Engineer: The target is a Myb/SANT-like domain-containing protein from Poaceae.

Target sequence: MLLDVDLLLKLHCHRFNMTQNRAKWTTRYEKGLVEILTEYNLSHYRGQNGWTTEGWNQVVKELNNLYPEARFTKDQVQDKEAQLKKHYKNIKSIVNRSGISWNGVACVINTTPEKWEEIIAEDSKLKMYEGKKFPLV

Starting minibinder: EEEEEEESEDEQEEEYLILMMYIAYQEFSEIIRRASSKGGSEKGEEEVEEAVEEWKEVVRRFEERLERIRERRRRRD

Backbone model:
Amino acid sequence: MLLDVDLLLKLHCHRFNMTQNRAKWTTRYEKGLVEILTEYNLSHYRGQNGWTTEGWNQVVKELNNLYPEARFTKDQVQDKEAQLKKHYKNIKSIVNRSGISWNGVACVINTTPEKWEEIIAEDSKLKMYEGKKFPLV
Amino acid sequence: EEEEEEESEDEQEEEYLILMMYIAYQEFSEIIRRASSKGGSEKGEEEVEEAVEEWKEVVRRFEERLERIRERRRRRD
Repeated sequence: MLLDVDLLLKLHCHRFNMTQNRAKWTTRYEKGLVEILTEYNLSHYRGQNGWTTEGWNQVVKELNNLYPEARFTKDQVQDKEAQLKKHYKNIKSIVNRSGISWNGVACVINTTPEKWEEIIAEDSKLKMYEGKKFPLV
Repeated sequence: EEEEEEESEDEQEEEYLILMMYIAYQEFSEIIRRASSKGGSEKGEEEVEEAVEEWKEVVRRFEERLERIRERRRRRD
């Protein structure tokens, strides 16, 4: 059984890589990206308006060194970082509201269904986070 | 200066740290889910034990780093 599933997953991953770049990002790759961004954040690769061109080139180089099979371009990495920043801002806006808490071990935004109704009524984009488990914001 | 709130290095560092924790939790959850499908094999149990220990270390490092960042930000206020 596991051999059949493993083979199918390998074949699916191969086909996926050959057809499109649009769905390359697994959790493993996202983790690697954020780790690299964190490591280089306090370095000379940062300028006044965010990352310098050299900074982005270094981030992309390091990410592709870790995961050469993915062959990320600079545009793909920049787009993913922007997407992640949007997630962070949305999560932060939820956690900053009154009556919301989190549990570091359980990584859950703790609030009542009634509070969620209030949050979504004020900003419907936040519905996608209802019931999600997050480590912290 | 007063207008650097949206551009502060400390704010950006906290953002990446929180995202790293979120992503690490997703990875930990996936490992636990996979191990459950293996039905209690010795290999699956070993993977769970390793993942739990890695997760504890991730949480410890996260809390330590976050406190340092938030302390720096408090001093700036």

All structures and binding outcomes here are predicted from models, not measured.

What does M21K, in the binder's first helix, do?

Analyst: Met21 has no assignable contacts, since the starting design has no reliable docked position. Predicted affinity falls. The mutant cannot be placed reliably either, so the cause is unclear.

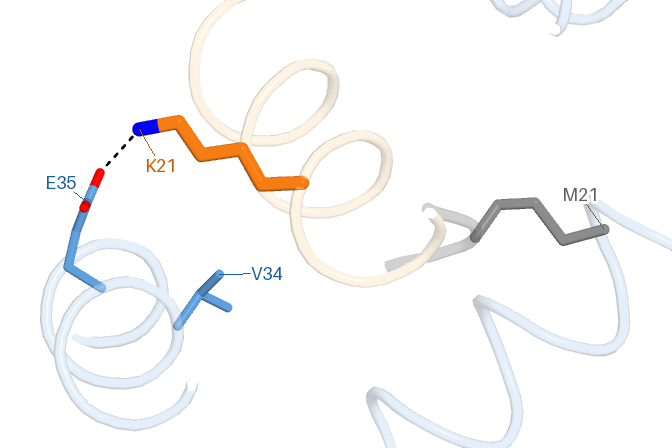
M21K overlaid near target Val34 and Glu35, with the old side chain gray, the new one orange and target residues blue. In every panel, a dashed line is a polar contact in that particular model; the description keeps to bonds found in a majority of the models.

Engineer: And E27L, further along that helix?

Analyst: Glu27 likewise has no known partner. Computed binding stays about level, and the placement remains uncertain. The starting design stands.

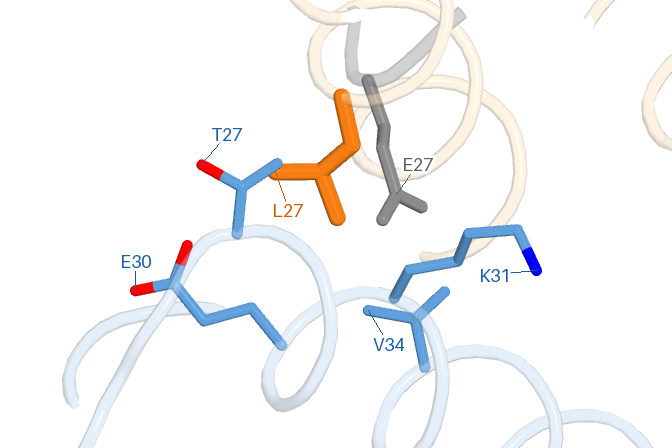
E27L overlaid near target Thr27, Glu30, Lys31 and Val34.

Engineer: What about L19M with Y22T?

Analyst: Neither first-helix residue has trustworthy contacts. The pair is predicted to be harmful, with no dependable pose to explain why.

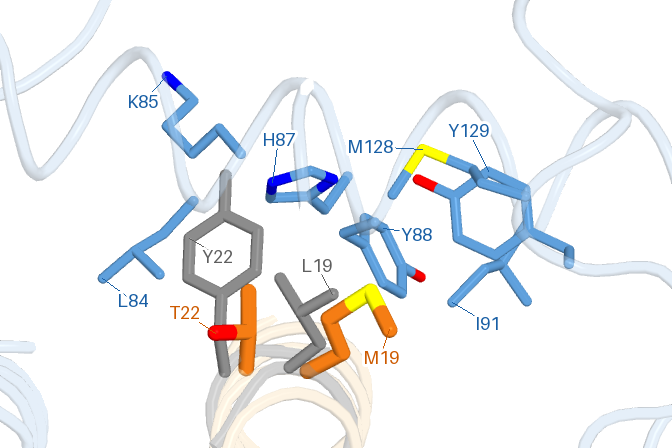
L19M and Y22T overlaid near target Leu84, Tyr88 and Ile91.

Engineer: And Y22M with I23L?

Analyst: The partners of Tyr22 and Ile23 are also unknown. Predicted affinity rises, making this the best design so far. The binder now docks credibly, with Met22 against target Trp102 and Leu23 against target Glu30, Lys31 and Val34. These nonpolar side chains probably help seat the helix, though neither edit can be credited alone.

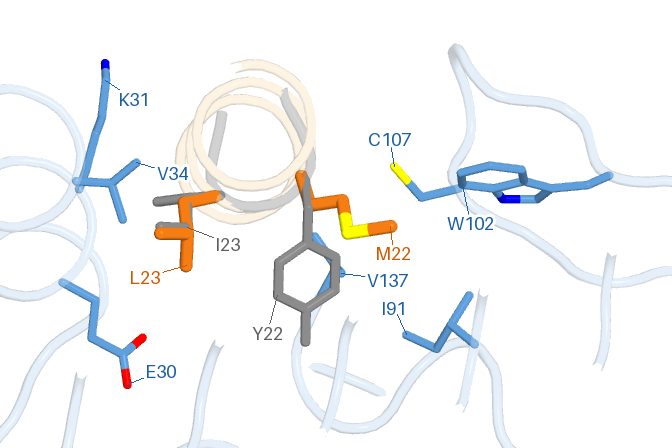
Y22M and I23L overlaid near target Glu30, Lys31, Val34 and Trp102.

Engineer: How do E9R and E13Q fare, early in the first helix?

Analyst: Glu9 lies against target Leu42 and makes a backbone hydrogen bond to target Asn41, while Glu13 only grazes both. The predicted gain is large, and both edits carry forward. In a shifted pose, Arg9 keeps the Asn41 bond and adds one to the backbone of target Arg46. Gln13 contacts target Thr38 and Leu42, hydrogen bonding to Asn41 and the Thr38 backbone. Unlike glutamate, both new side chains donate hydrogen bonds, which may explain their joint benefit.

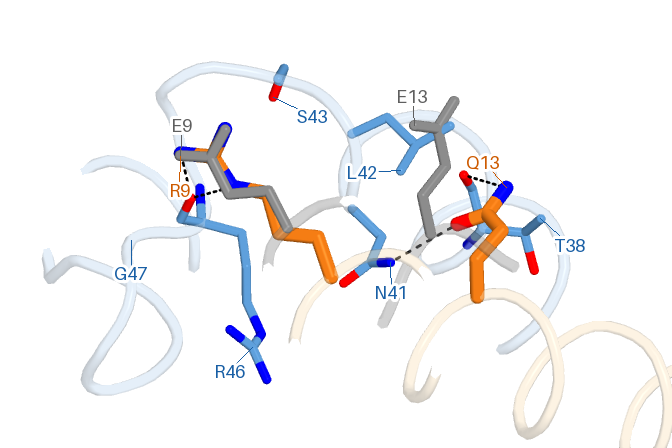
E9R and E13Q with target Thr38, Asn41, Leu42 and Arg46.

Engineer: What happens with R72L, in the second helix?

Analyst: Arg72 just brushes target Leu42. Computed binding goes down. Leu72 finds no lasting partner and the binder shifts, but so faint an original contact hardly explains the loss.

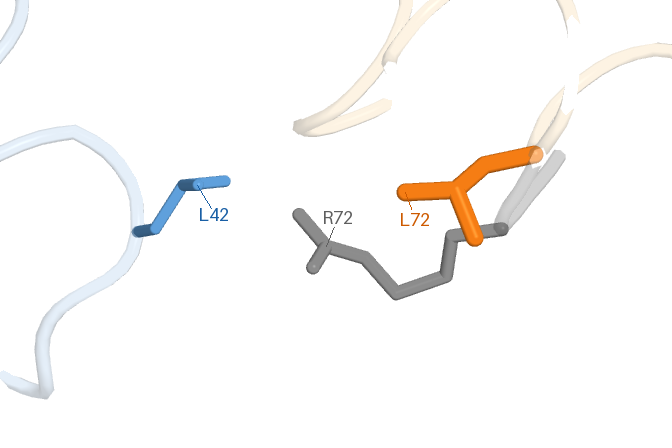
R72L with target Leu42.

Engineer: And I18L, back in the first helix?

Analyst: Ile18 rests against target Tyr88 and Trp102. The edit is a predicted loss. Leu18 reaches only Tyr88 as the pose moves, so isoleucine's branching may fit these aromatic rings better.

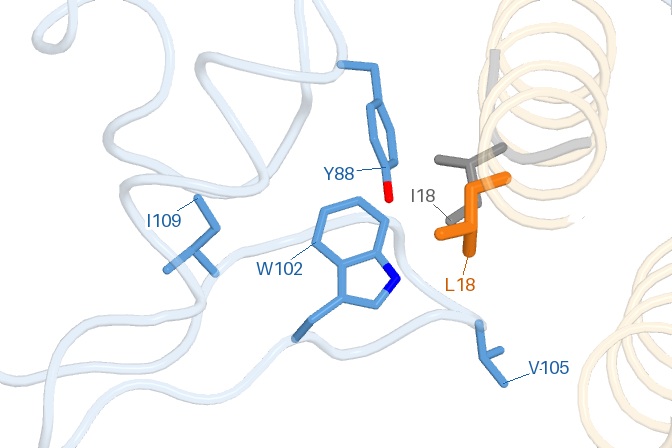
I18L with target Tyr88 and Trp102.

Engineer: What does Y16F do?

Analyst: Tyr16 nestles among target Leu37, Thr38, Asn41 and Trp51, and hydrogen bonds to Trp51 and Glu81. Predicted affinity falls sharply, and the mutant no longer docks reliably. Phenylalanine lacks only the hydroxyl, which suggests that this group's hydrogen bonds anchor the interface.

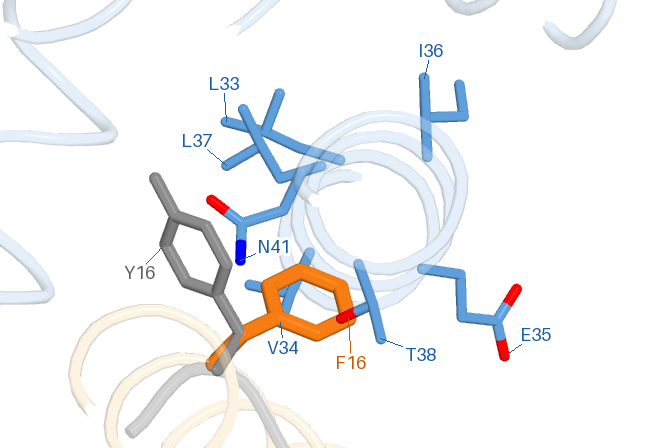
Y16F laid onto the earlier pose, near target Leu37, Thr38 and Asn41.

Engineer: How about V58D, in the second helix?

Analyst: Val58 has no persistent contact with the target. Computed binding goes up, and the edit is kept. Asp58 forms a salt bridge with target Lys31, so complementary charge probably puts an idle position to work. The binder also shifts, bringing its Met22 back against target Trp102.

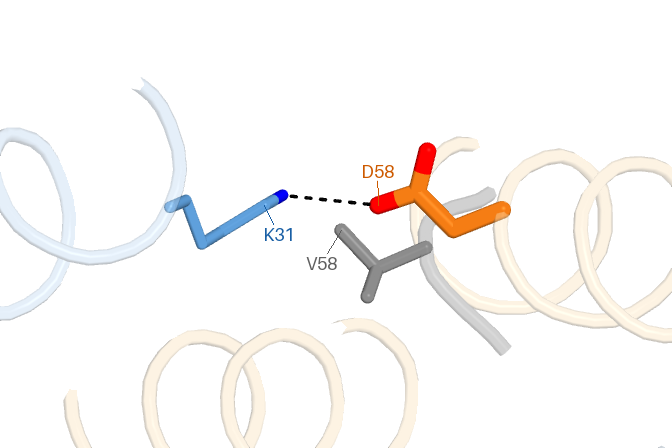
V58D with target Lys31.

Engineer: And M20L, in the middle of the first helix?

Analyst: Met20 sits against target Lys31, Val34 and Glu35. The edit is predicted to be helpful and joins the best design so far. Leu20 touches the same residues, while a shift brings binder Met22 to target Ile91 and binder Phe62 to target Glu35. The less flexible leucine may seat both helices more snugly.

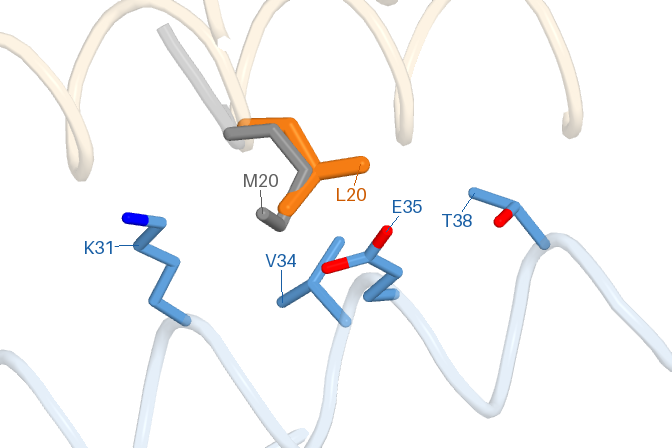
M20L with target Lys31, Val34 and Glu35.

Engineer: What comes of L23E?

Analyst: Leu23 contacts target Thr27, Glu30, Lys31 and Val34. Predicted affinity falls. Glu23 retains only the Glu30 and Lys31 contacts and puts its negative charge near that of target Glu30. Repulsion and lost nonpolar packing are the likely costs.

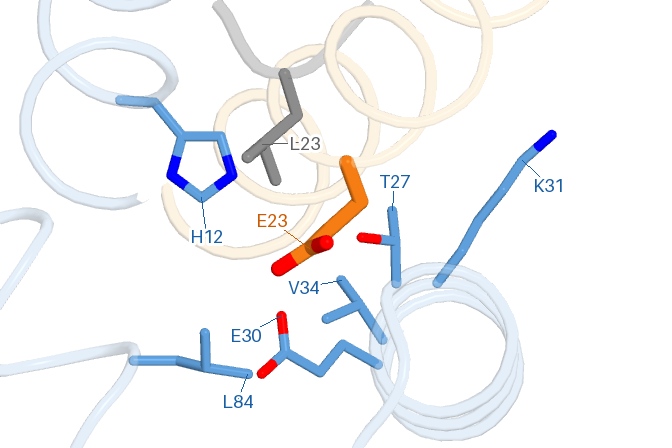
L23E with target Thr27, Glu30, Lys31 and Val34.

Engineer: And F62Y, in the second helix?

Analyst: Phe62 leans on target Glu35. The edit is predicted to be harmless, but is not adopted. Tyr62 adds a hydrogen bond to Glu35, perhaps offset by binder Leu23 losing touch with target Val34.

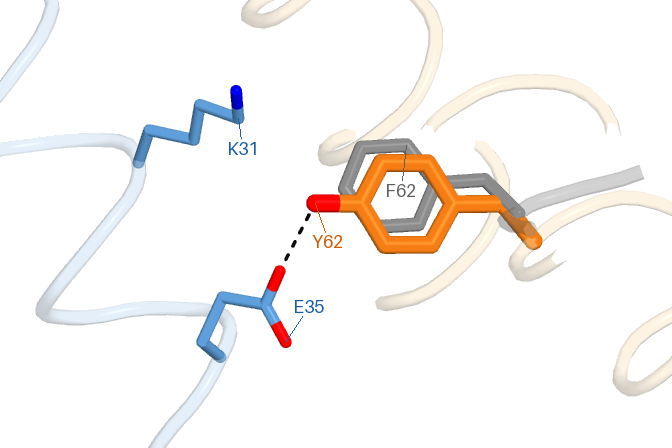
F62Y with target Lys31 and Glu35.

Engineer: What about E5S, near the binder's amino terminus?

Analyst: Glu5 touches target Gln48. Computed binding barely moves, so Glu5 stays. Ser5 has no stable partner, while binder Glu4 gains a salt bridge to target Arg46. The old contact seems either minor or replaceable.

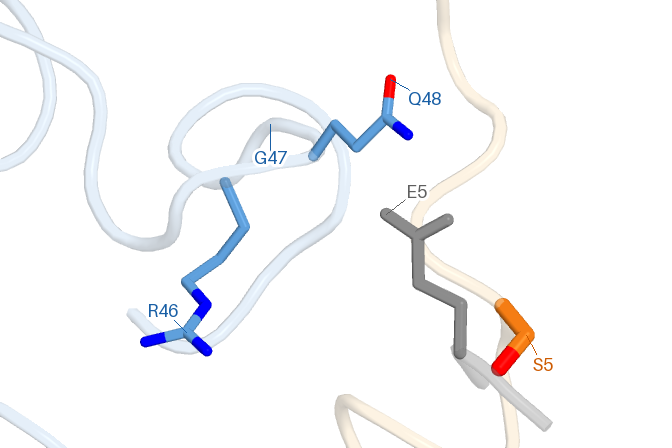
E5S with target Arg46, Gly47 and Gln48.

Engineer: How does the mutant with I18M and L19Q compare?

Analyst: Both original residues contact target Tyr88, and Leu19 also meets target Leu84. Predicted affinity is about the same, and neither edit is kept. The replacements hold those contacts in a shifted pose, suggesting that other long side chains can cover this patch.

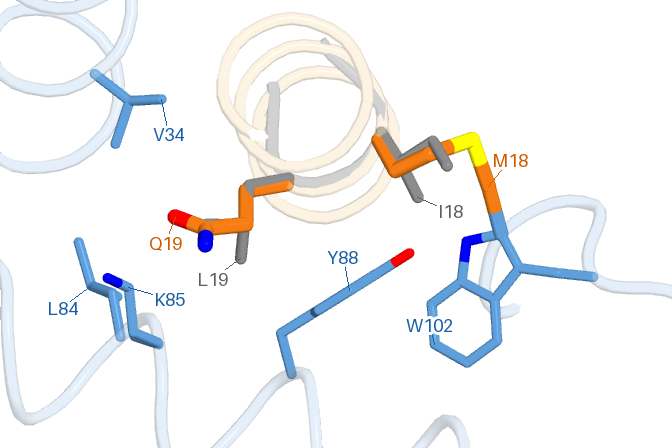
I18M and L19Q overlaid near target Leu84, Tyr88 and Trp102.

Engineer: And E30T with I69F, one in each helix?

Analyst: Binder Glu30 hydrogen bonds to target Thr27, and Ile69 skims target Leu42. The result is a large predicted loss. Thr30 loses the bond, and Phe69 still hardly reaches Leu42. The pose shifts, and binder Glu27 and Glu54 lose their salt bridges to target Arg28. Disrupting that polar network may be the cause, but the edits' effects cannot be separated.

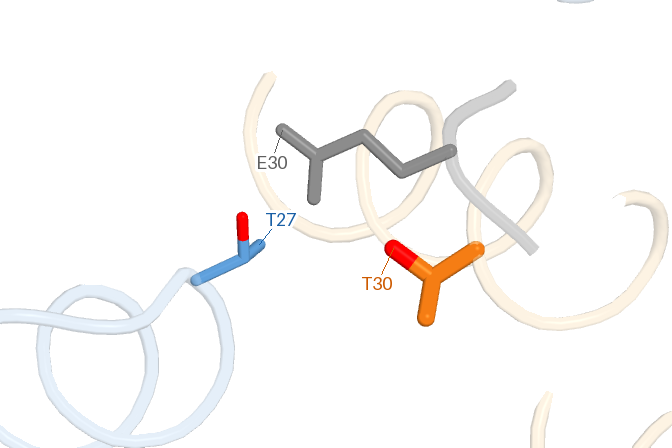
E30T with target Thr27.

Engineer: What do L23W and E27Y do together?

Analyst: Leu23 lies against target Thr27, Glu30, Lys31 and Val34, while Glu27 forms salt bridges with target Arg28 and Lys31. Computed binding goes down. Trp23 hydrogen bonds to target Glu30 and reaches Leu84, but leaves Thr27 and Val34. Tyr27 hydrogen bonds to target Arg28, without the salt bridges. Added bulk, lost charge or both could be responsible.

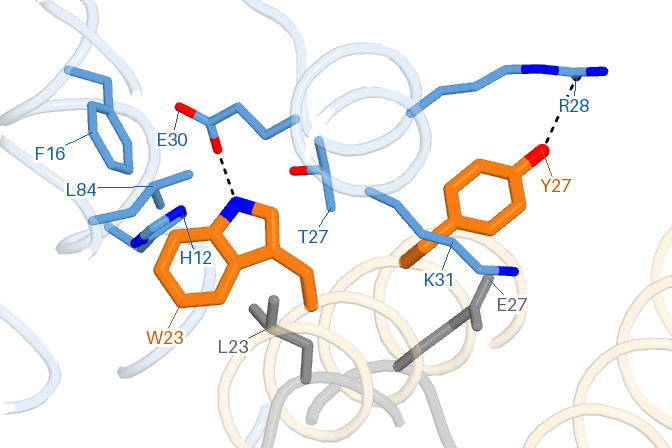
L23W and E27Y with target Arg28, Glu30, Lys31 and Leu84.

Engineer: And D58Q?

Analyst: Asp58 pairs with the positive charge of target Lys31. The edit is predicted to be harmful. Gln58 offers Lys31 a hydrogen bond instead, and binder Glu54 loses its bridge to target Arg28. Aspartate outperforms both valine and glutamine here, so negative charge probably matters.

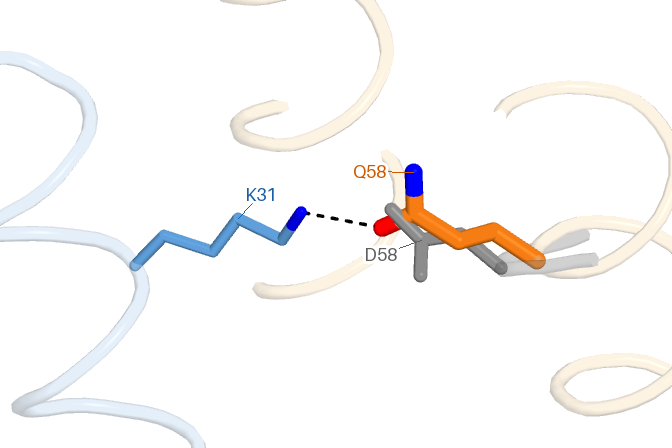
D58Q overlaid near target Lys31.

Engineer: What about Q13S with Q26R, both in the first helix?

Analyst: Gln13 engages target Thr38, Asn41 and Leu42, and Gln26 hydrogen bonds to target Thr27. Predicted affinity holds roughly steady, leaving the best design so far unchanged. Ser13 keeps only the Asn41 bond, while Arg26 keeps the Thr27 bond and adds a salt bridge to target Glu30. A gain at one site may balance a loss at the other.

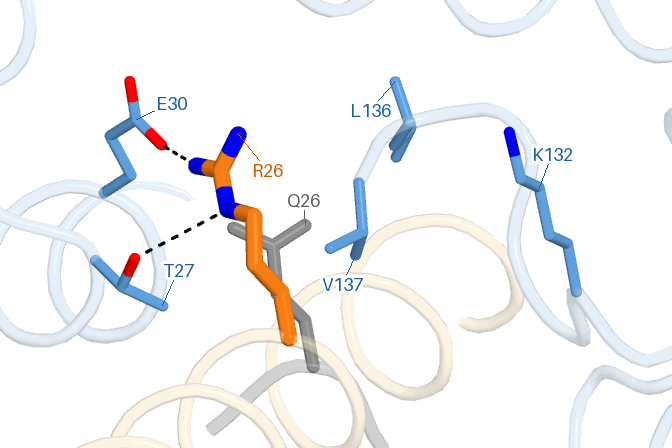
Q26R with target Thr27, Glu30 and Val137.

Engineer: And E15A?

Analyst: Glu15 rests on target Tyr88. The edit is predicted to be neutral and is not retained. Ala15 still touches the ring, so the carboxylate appears dispensable.

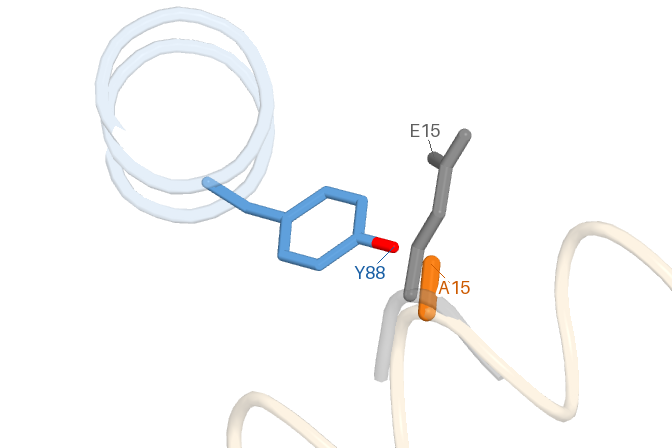
E15A with target Tyr88.

Engineer: Which design is best overall?

Analyst: The one carrying E9R, E13Q, M20L, Y22M, I23L and V58D. Its predicted affinity is far above the starting design's, and its interface is modeled with confidence.

Final sequence: EEEEEEESRDEQQEEYLILLMMLAYQEFSEIIRRASSKGGSEKGEEEVEEAVEEWKEDVRRFEERLERIRERRRRRD

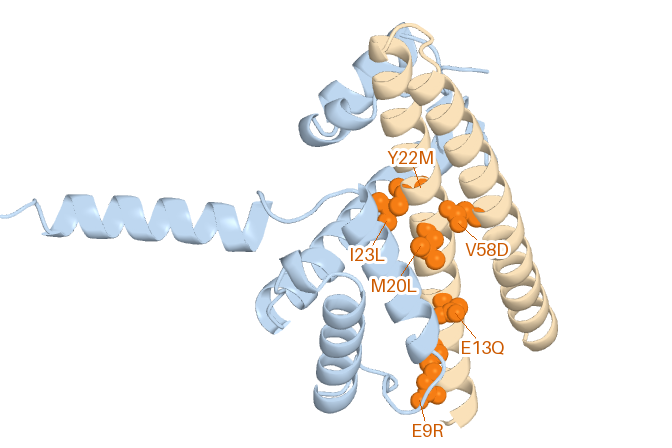
The final complex, with the target pale blue, the binder pale orange and side chains that differ from the start as orange spheres.

Engineer: What does this target want from a binder?

Analyst: The predictions favor a first helix anchored by Tyr16, its hydroxyl bonded to target Trp51 and Glu81. Beside it they favor nonpolar packing: Leu20 and Leu23 around target Val34, Met22 against target Ile91 and Trp102, and Ile18 on target Tyr88. Hydrogen bond donors at binder positions 9 and 13 appear to suit the target's stretch from Thr38 to Arg46, though their benefit, like that of Met22 and Leu23, appears as a pair. Acidic side chains at binder positions 27, 54 and 58 complement target Arg28 and Lys31, with the clearest evidence for Asp58.

Binder positions 5, 15 and 62 show some tolerance, and an extra hydrogen bond does not guarantee a predicted gain. The predictions argue against removing the Tyr16 hydroxyl, placing an acid at 23, neutralizing 58, or using leucine at 18 or 72. They also disfavor combining L23W with E27Y and, more strongly, E30T with I69F, both of which cost salt bridges to target Arg28.